The binder covered a surface of a bacterial stress-response A/B barrel domain-containing protein that was mostly helical and bordered by a short stretch of strand. Acidic and basic side chains lay there alongside nonpolar ones. All structures and binding outcomes described here came from prediction, and none was measured.

Target sequence: MLRHVFIINVKEEISDDVVEQKMAEMRAMKEKETVIEEIMVGRTRGLFGRPDAVMMVVDLKDKAAFDVLIRSRTHIDIAEKAEEAFDMQSADIAQIEY

Starting minibinder, 91 residues: MKKELEEELVRLFSEVLEALEKGDKEKAIEKAEELLENGIEAIRELGVPEDDAREIIELMKYIKFLVESNAGIEEIEHHFKLLIEAVREMQ

The two are predicted to dock like this:
């Protein structure tokens, strides 16, 4: 299994409704992309580390499944519009195998 | 059009790779930015269809992000192969 982790800060002045919409769109990828085994999307509590960020965790079978996801129209549609709500320079990405 | 875009992207990425192999991170970041900027210009000049351009641009952005994040050379090269695959699969 491959676990892809993404975290990105929310831009100042972005409403909670916009953030919730972006998170719902990210969760909805599972319905369109069969390569996604599991997905979790959440907003940080602002207590420690990043004060206001969205974290996405995606479980995939392997690297080939990850390549399918990142080239998919579903992912491209989300990625193109991410800067509307998120500070792209704050993004961190990591993958682990388990 | 596909071959011309591929040749330009290979040329641009060769500069990224050279800087990475020398351990010159600042130059690698500079060359990754040039890959994105000049790649977008090539897409525009060659009239690449919108749907194909979107995928290619996002892959170039991801390569730039990987370079900035100190990803291993093998991971960066893998994503460049994905970029070239996308170019070859254009409509």
């Amino acid at each position: 299994m491959l676990r892809h982790v993404f975290i990105i800060n929310v831009k100042e002045e972005i409403s909670d409704d916009v953030v919730e919409q972006k998170m719902a769109e990210m969760r909805a990828m599972k319905e369109k992309e069969t390569v996604i085994e599991e997905i979790m999307v959440g907003r940080t509590r602002g207590l420690f580390g990043r004060p206001d960020a969205v974290m996405m965790v995606v479980d995939l079978k392997d690297k080939a499944a990850f390549d399918v996801l990142i080239r998919s129209r579903t992912h491209i549609d989300i990625a193109e519009k991410a800067e509307e709500a998120f500070d792209m320079q704050s993004a961190d990405i990591a993958q682990i195998e388990y | 059009m596909k071959k011309e875009l591929e040749e330009e992207l290979v040329r641009l990425f060769s500069e990224v790779l050279e800087a990475l192999e020398k351990g010159d991170k600042e130059k690698a970041i500079e060359k990754a930015e040039e890959l994105l900027e000049n790649g977008i210009e090539a897409i525009r000049e060659l009239g690449v269809p919108e749907d194909d351009a979107r995928e290619i641009i996002e892959l170039m952005k991801y390569i730039k992000f990987l370079v900035e994040s100190n990803a291993g050379i093998e991971e960066i090269e893998h994503h460049f192969k994905l970029l070239i695959e996308a170019v070859r699969e254009m409509q």

The starting design met the target through its third and fourth helices. Along helix 3, binder D51, R54 and E55 formed salt bridges with the target, E58 lay against target A79 and E80, and binder Y62 and F65 reached the strand around target I93. Along helix 4, binder E75 paired with target K63, binder H78 and L82 rested on target D67, and binder E85 and E89 both paired with target R71. Each step mutated the binder and was compared with the reference, the best design up to that point.

Step 1, R54H/H78R/A86W, was predicted to bind far more weakly. In the reference, binder R54 formed salt bridges with target D77 and E80, binder H78 hydrogen-bonded to target D67 beside K63, and binder A86 only grazed target R71. The variant could not be placed reliably. Lost salt bridges, a positive charge near target K63 and the bulk of tryptophan were all possible causes.

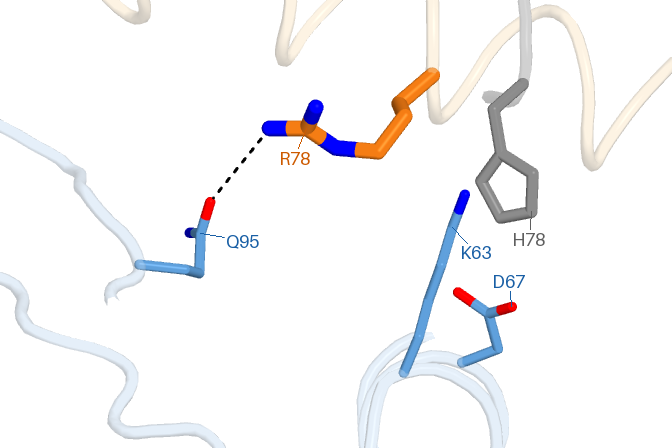
Binder H78R, with the old side chain in gray, the new one in orange, and target K63, D67 and Q95 in blue. These views use one predicted model apiece and draw its polar contacts as dashes; the text follows the consensus of the predictions, so the two can differ.

Step 2, R54K/E58I/H78D, left predicted binding about the same and was not kept. Binder K54 retained the salt bridge to target E80 but not to D77, and no longer sat close to the like charge of target R73. Binder I58 lay against target I76 and A79, while binder D78 lost the hydrogen bond to target D67. Binder L82 also reached target R71. Better nonpolar packing may have offset the polar losses.

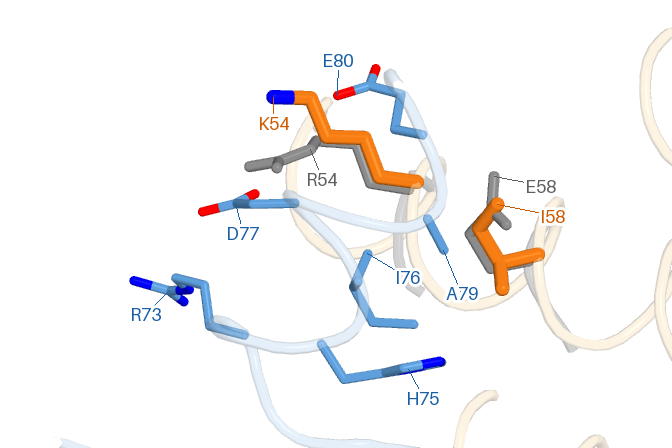
Binder R54K and E58I with target R73, I76, D77, A79 and E80.

In step 3, R54K/E55F/F65M gave a design predicted to bind much more weakly, with no dependable model of the complex. Phenylalanine could not reproduce the salt bridge from binder E55 to target R71, and methionine replaced the ring that had covered target A91, D92 and I93. R54K had appeared in the neutral step 2, which cast more suspicion on the other two mutations without isolating either.

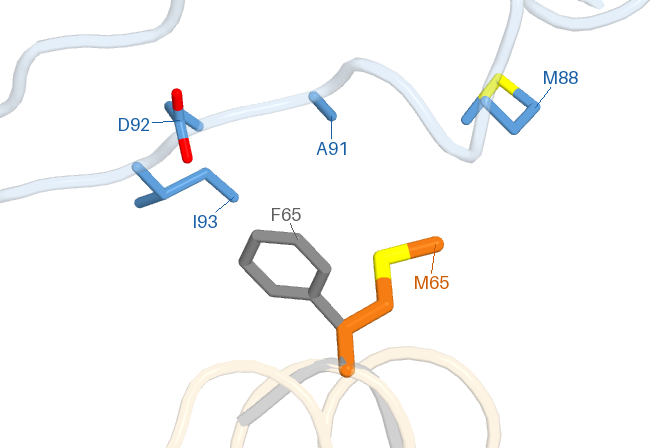
Binder F65M, superposed on the reference pose, with target M88, A91, D92 and I93.

Step 4 introduced R54Y/E85I, and the variant was predicted to bind far more weakly. Both mutations removed a paired charge: binder R54 had engaged target D77 and E80, and binder E85 had engaged target R71. No clear binding mode emerged, so the loss of these pairs remained an inferred explanation.

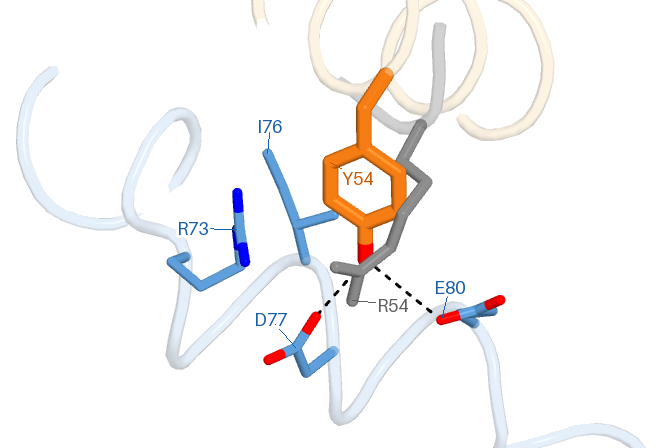
Binder R54Y beside target R73, I76, D77 and E80.

With E58R/E89D in step 5, the binder was expected to bind much more weakly, and its position became uncertain. Arginine put a long, positive side chain where binder E58 had touched target A79 and E80. Aspartate preserved the charge of binder E89 but, being one carbon shorter, may have reached target R71 less easily.

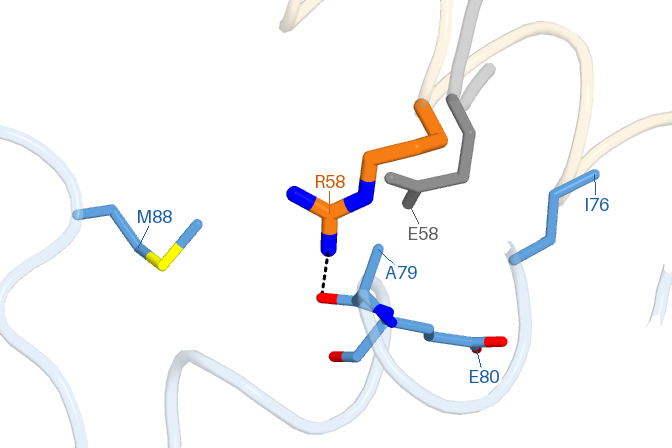
Binder E58R with target I76, A79, E80 and M88.

Step 6, the single mutation E55Y, was predicted to bind far more weakly. Binder E55 had lain against target R71 and I76 while forming a salt bridge with the arginine. The variant had no reliable placement, but the result suggested that a bulky, neutral ring could not stand in for that carboxylate.

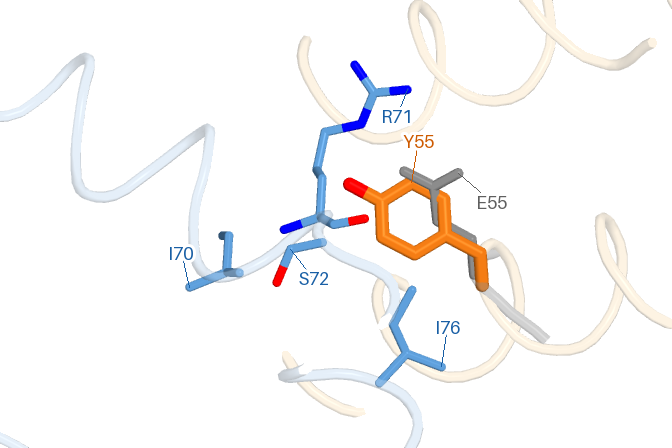
Binder E55Y, superposed on the reference pose, with target I70, R71, S72 and I76.

In step 7, L82K made the predicted binding much weaker. Binder L82 had rested on target D67, so lysine might have seemed a natural partner, yet no trustworthy complex resulted. Leucine probably supplied useful nonpolar packing, and a positive charge may have been unwelcome so near target R71.

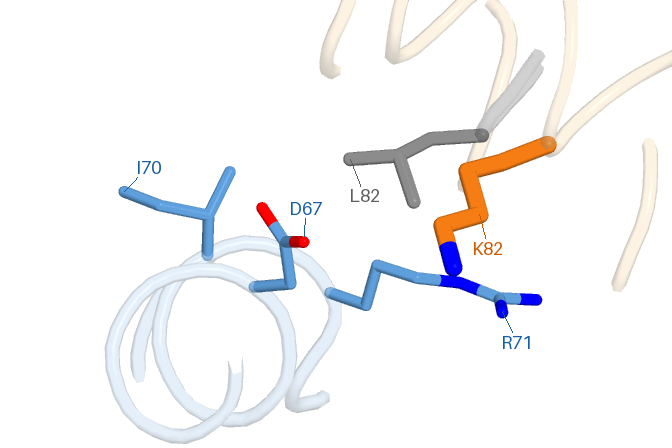
Binder L82K with target D67, I70 and R71.

Step 8, E55L, was predicted to bind more weakly, though the drop was smaller than with tyrosine. The new contacts could not be assigned. Leucine is closer to glutamate in size and might have fitted against target I76, but it offered no charge to target R71.

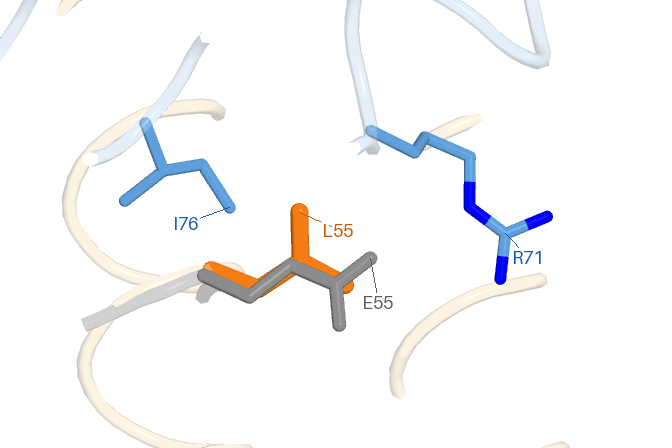
Binder E55L next to target R71 and I76.

Step 9 introduced D51E/E58F, and this variant was predicted to bind more tightly. Binder E51 kept the salt bridge that aspartate had made with target R73. Whereas binder E58 had touched target A79 and E80, F58 settled among target I70, H75, I76 and A79. Binder L82 also gained contact with target R71. An aromatic ring on this largely nonpolar patch, in place of an acid beside target E80, seemed the likelier source of the gain, although neither mutation was tested alone. The variant became the reference.

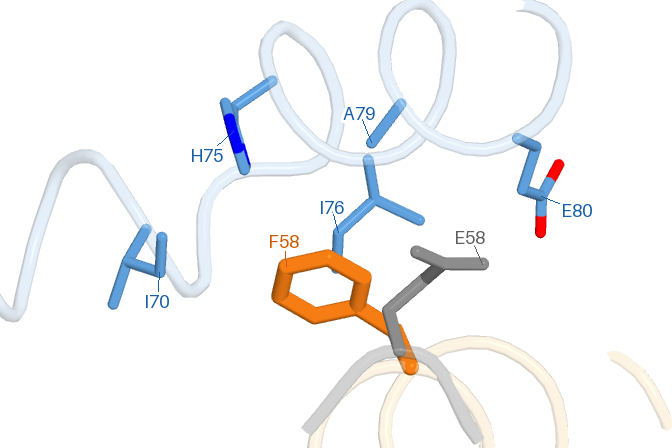
Binder E58F with target I70, H75, I76, A79 and E80.

In step 10, the H78K/L82Y variant was predicted to bind far more weakly and could not be positioned with confidence. Binder H78 had contacted target K63 and D67, and binder L82 had spanned target D67 and R71. The new lysine may have been repelled by target K63, or tyrosine may have been too large for the space that leucine filled.

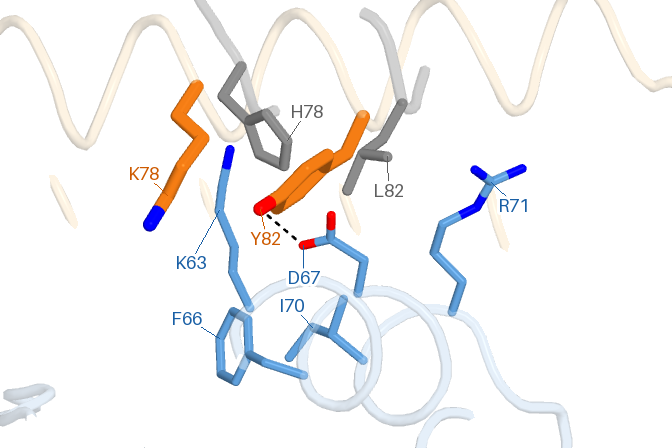
Binder H78K and L82Y with target K63, F66, D67, I70 and R71.

Step 11, R54H/H78M/A86Y, was expected to bind much more weakly, and its interface was unresolved. Histidine, short and mostly neutral, was unlikely to maintain the bridges from binder R54 to target D77 and E80. Methionine could not donate the hydrogen bond to target D67, and tyrosine added bulk near target R71. As in step 1, these three positions changed together and their effects could not be separated.

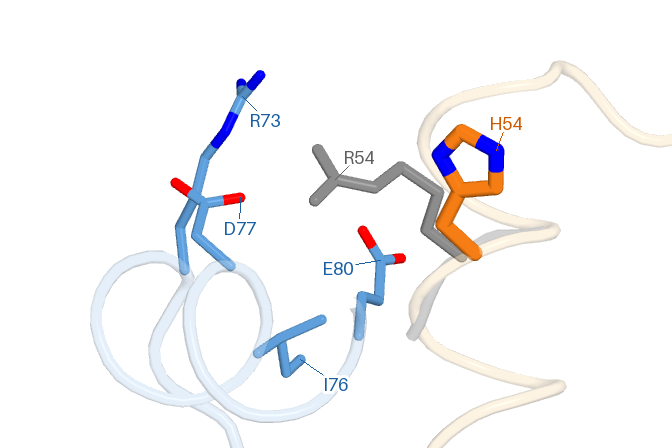
Binder R54H, superposed on the reference pose, with target R73, I76, D77 and E80.

For step 12, F58L/F65I/E89Q, the prediction was weaker binding. Binder L58 held on to target I76 and A79 but no longer reached I70 or H75. Binder I65 touched target A91 and I93, as phenylalanine did in the reference, and binder Q89 made a hydrogen bond to target R71 in place of a salt bridge. New contacts appeared from binder R54, K61 and Y62 to target I76, E83 and H75, respectively. They apparently did not make up for the smaller side chains or the lost charge.

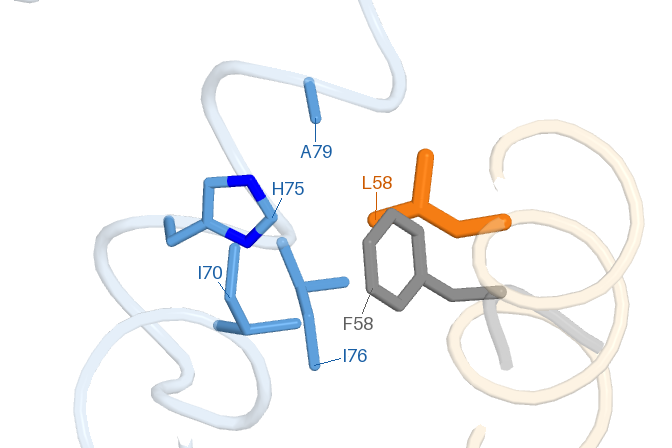
Binder F58L with target I70, H75, I76 and A79.

Step 13, the single mutation H79I, was predicted to bind far more tightly and was carried forward. The contacts did not explain so large a gain. Binder H79 had only brushed target K63 and F66, the isoleucine made no consistent contact with the target, and the one addition elsewhere was binder F65 regaining target D92. Isoleucine may have improved the binder's own packing and so steadied helix 4.

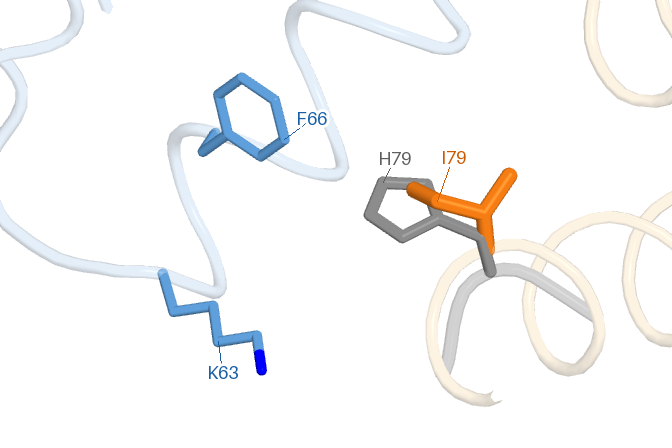
Binder H79I with target K63 and F66.

In step 14, E55F gave a variant predicted to bind much more weakly. The ring lay against target I70, R71 and I76, but the salt bridge to R71 was gone. Binder F58 lost target I70, binder F65 lost target D92, and binder H78 lost its hydrogen bond to target D67. Although binder R54 gained target I76 and binder E68 hydrogen-bonded to target Q89, the ring seemed to have disturbed the wider interface as well as removing a charge pair.

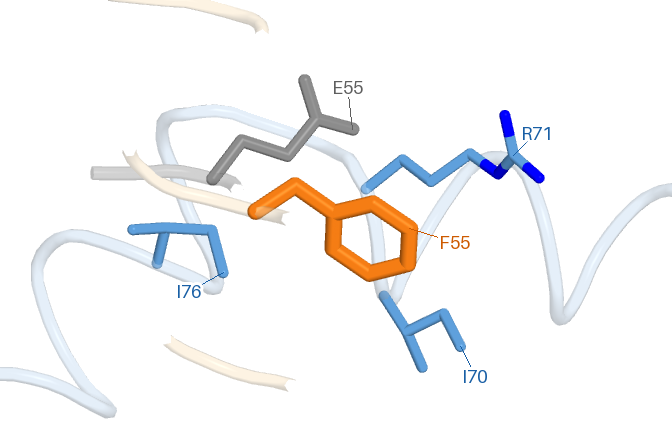
Binder E55F with target I70, R71 and I76.

Step 15, L82F, was predicted to bind far more weakly, leaving no well-defined complex. Binder L82 had fitted against target D67 and R71. Because phenylalanine is also nonpolar, the result suggested that the size and shape of leucine mattered in addition to its hydrophobicity.

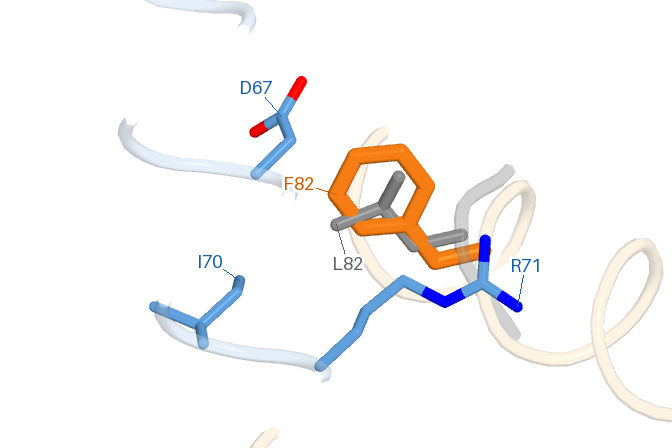
Binder L82F beside target D67, I70 and R71.

With E45K/Y62F/S69K in step 16, the design was predicted to bind more tightly and became the reference. Binder Y62 had by then been touching target I70 and I93, and F62 added target F66, a nonpolar setting that plausibly suited a ring without a hydroxyl. Binder K69 hydrogen-bonded to the backbone of target A91, whereas the shorter serine had made no lasting contact. Binder position 45, on helix 2, had no stable target contact before or after. The gain could not be assigned to any one mutation.

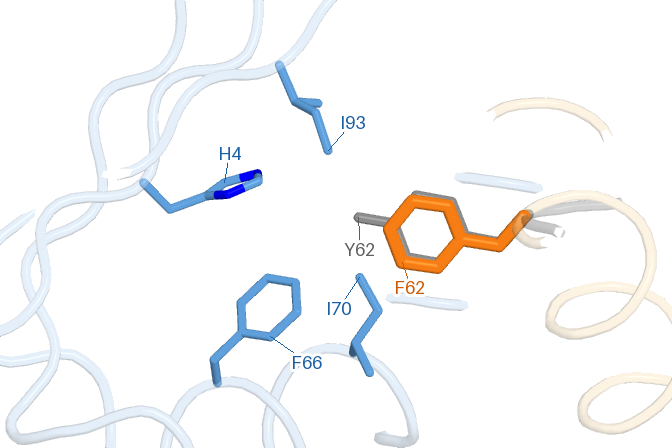
Binder Y62F with target H4, F66, I70 and I93.

Step 17 applied E55F to this reference, and the variant was predicted to bind more weakly. The ring touched target R71, R73 and I76, and binder R54 gained target I76. As in step 14, however, the salt bridge to target R71 disappeared and binder F58 lost target I70, suggesting the same cost in both backgrounds.

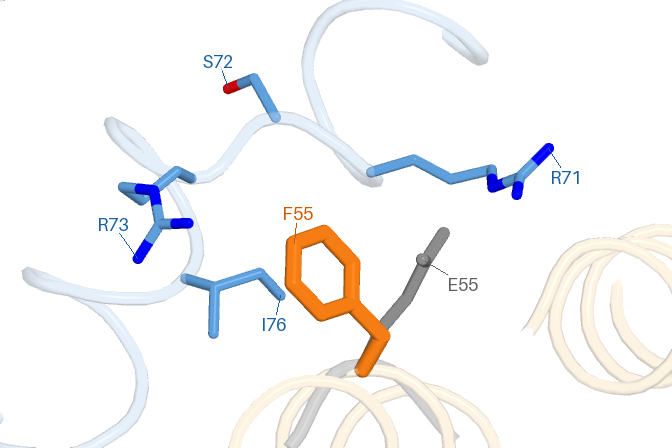
Binder E55F with target R71, S72, R73 and I76.

The best design overall was that of step 16. It carried E45K/D51E/E58F/Y62F/S69K/H79I, had a confidently modelled interface, and was predicted to bind far more tightly than the start.

Final sequence: MKKELEEELVRLFSEVLEALEKGDKEKAIEKAEELLENGIEAIRKLGVPEEDAREIIFLMKFIKFLVEKNAGIEEIEHIFKLLIEAVREMQ

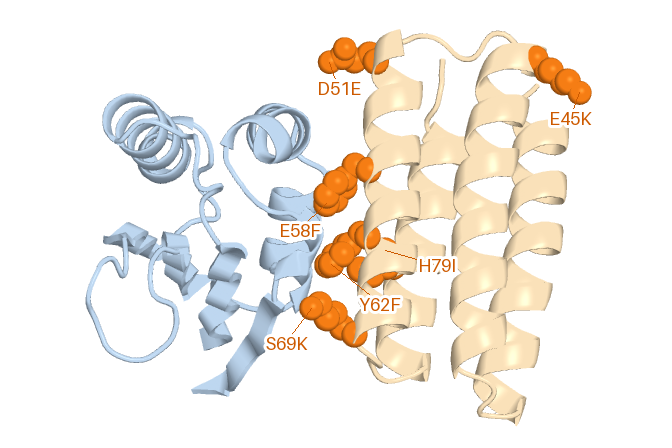
The whole final complex, with the target in pale blue, the binder in pale orange, and side chains that differ from the start as orange spheres.

Against this target, the predictions favored a row of aromatic side chains on binder helix 3: F58 on target I70, H75, I76 and A79, binder F62 on target F66, I70 and I93, and binder F65 on target A91 to I93. Just beyond them, binder K69 reached the target backbone. These preferences rested on combined mutations, whereas single mutations supported three binder residues directly: glutamate at 55 to pair with target R71, leucine at 82 against target D67 and R71, and isoleucine rather than histidine at 79.

Around these positions, the favored designs matched the target's charges, with binder E85 and E89 at target R71, an acid at binder 51 for target R73, binder E75 at target K63, and binder R54 facing target D77 and E80. Binder H78 supplied a hydrogen bond to target D67, though one neutral variant did without it. The predictions argued most clearly against uncharged replacements for binder E55 and against lysine or an aromatic ring at binder 82. With less certainty, they also disfavored rings at binder 54 or 86 and a positive charge at binder 58 or 78.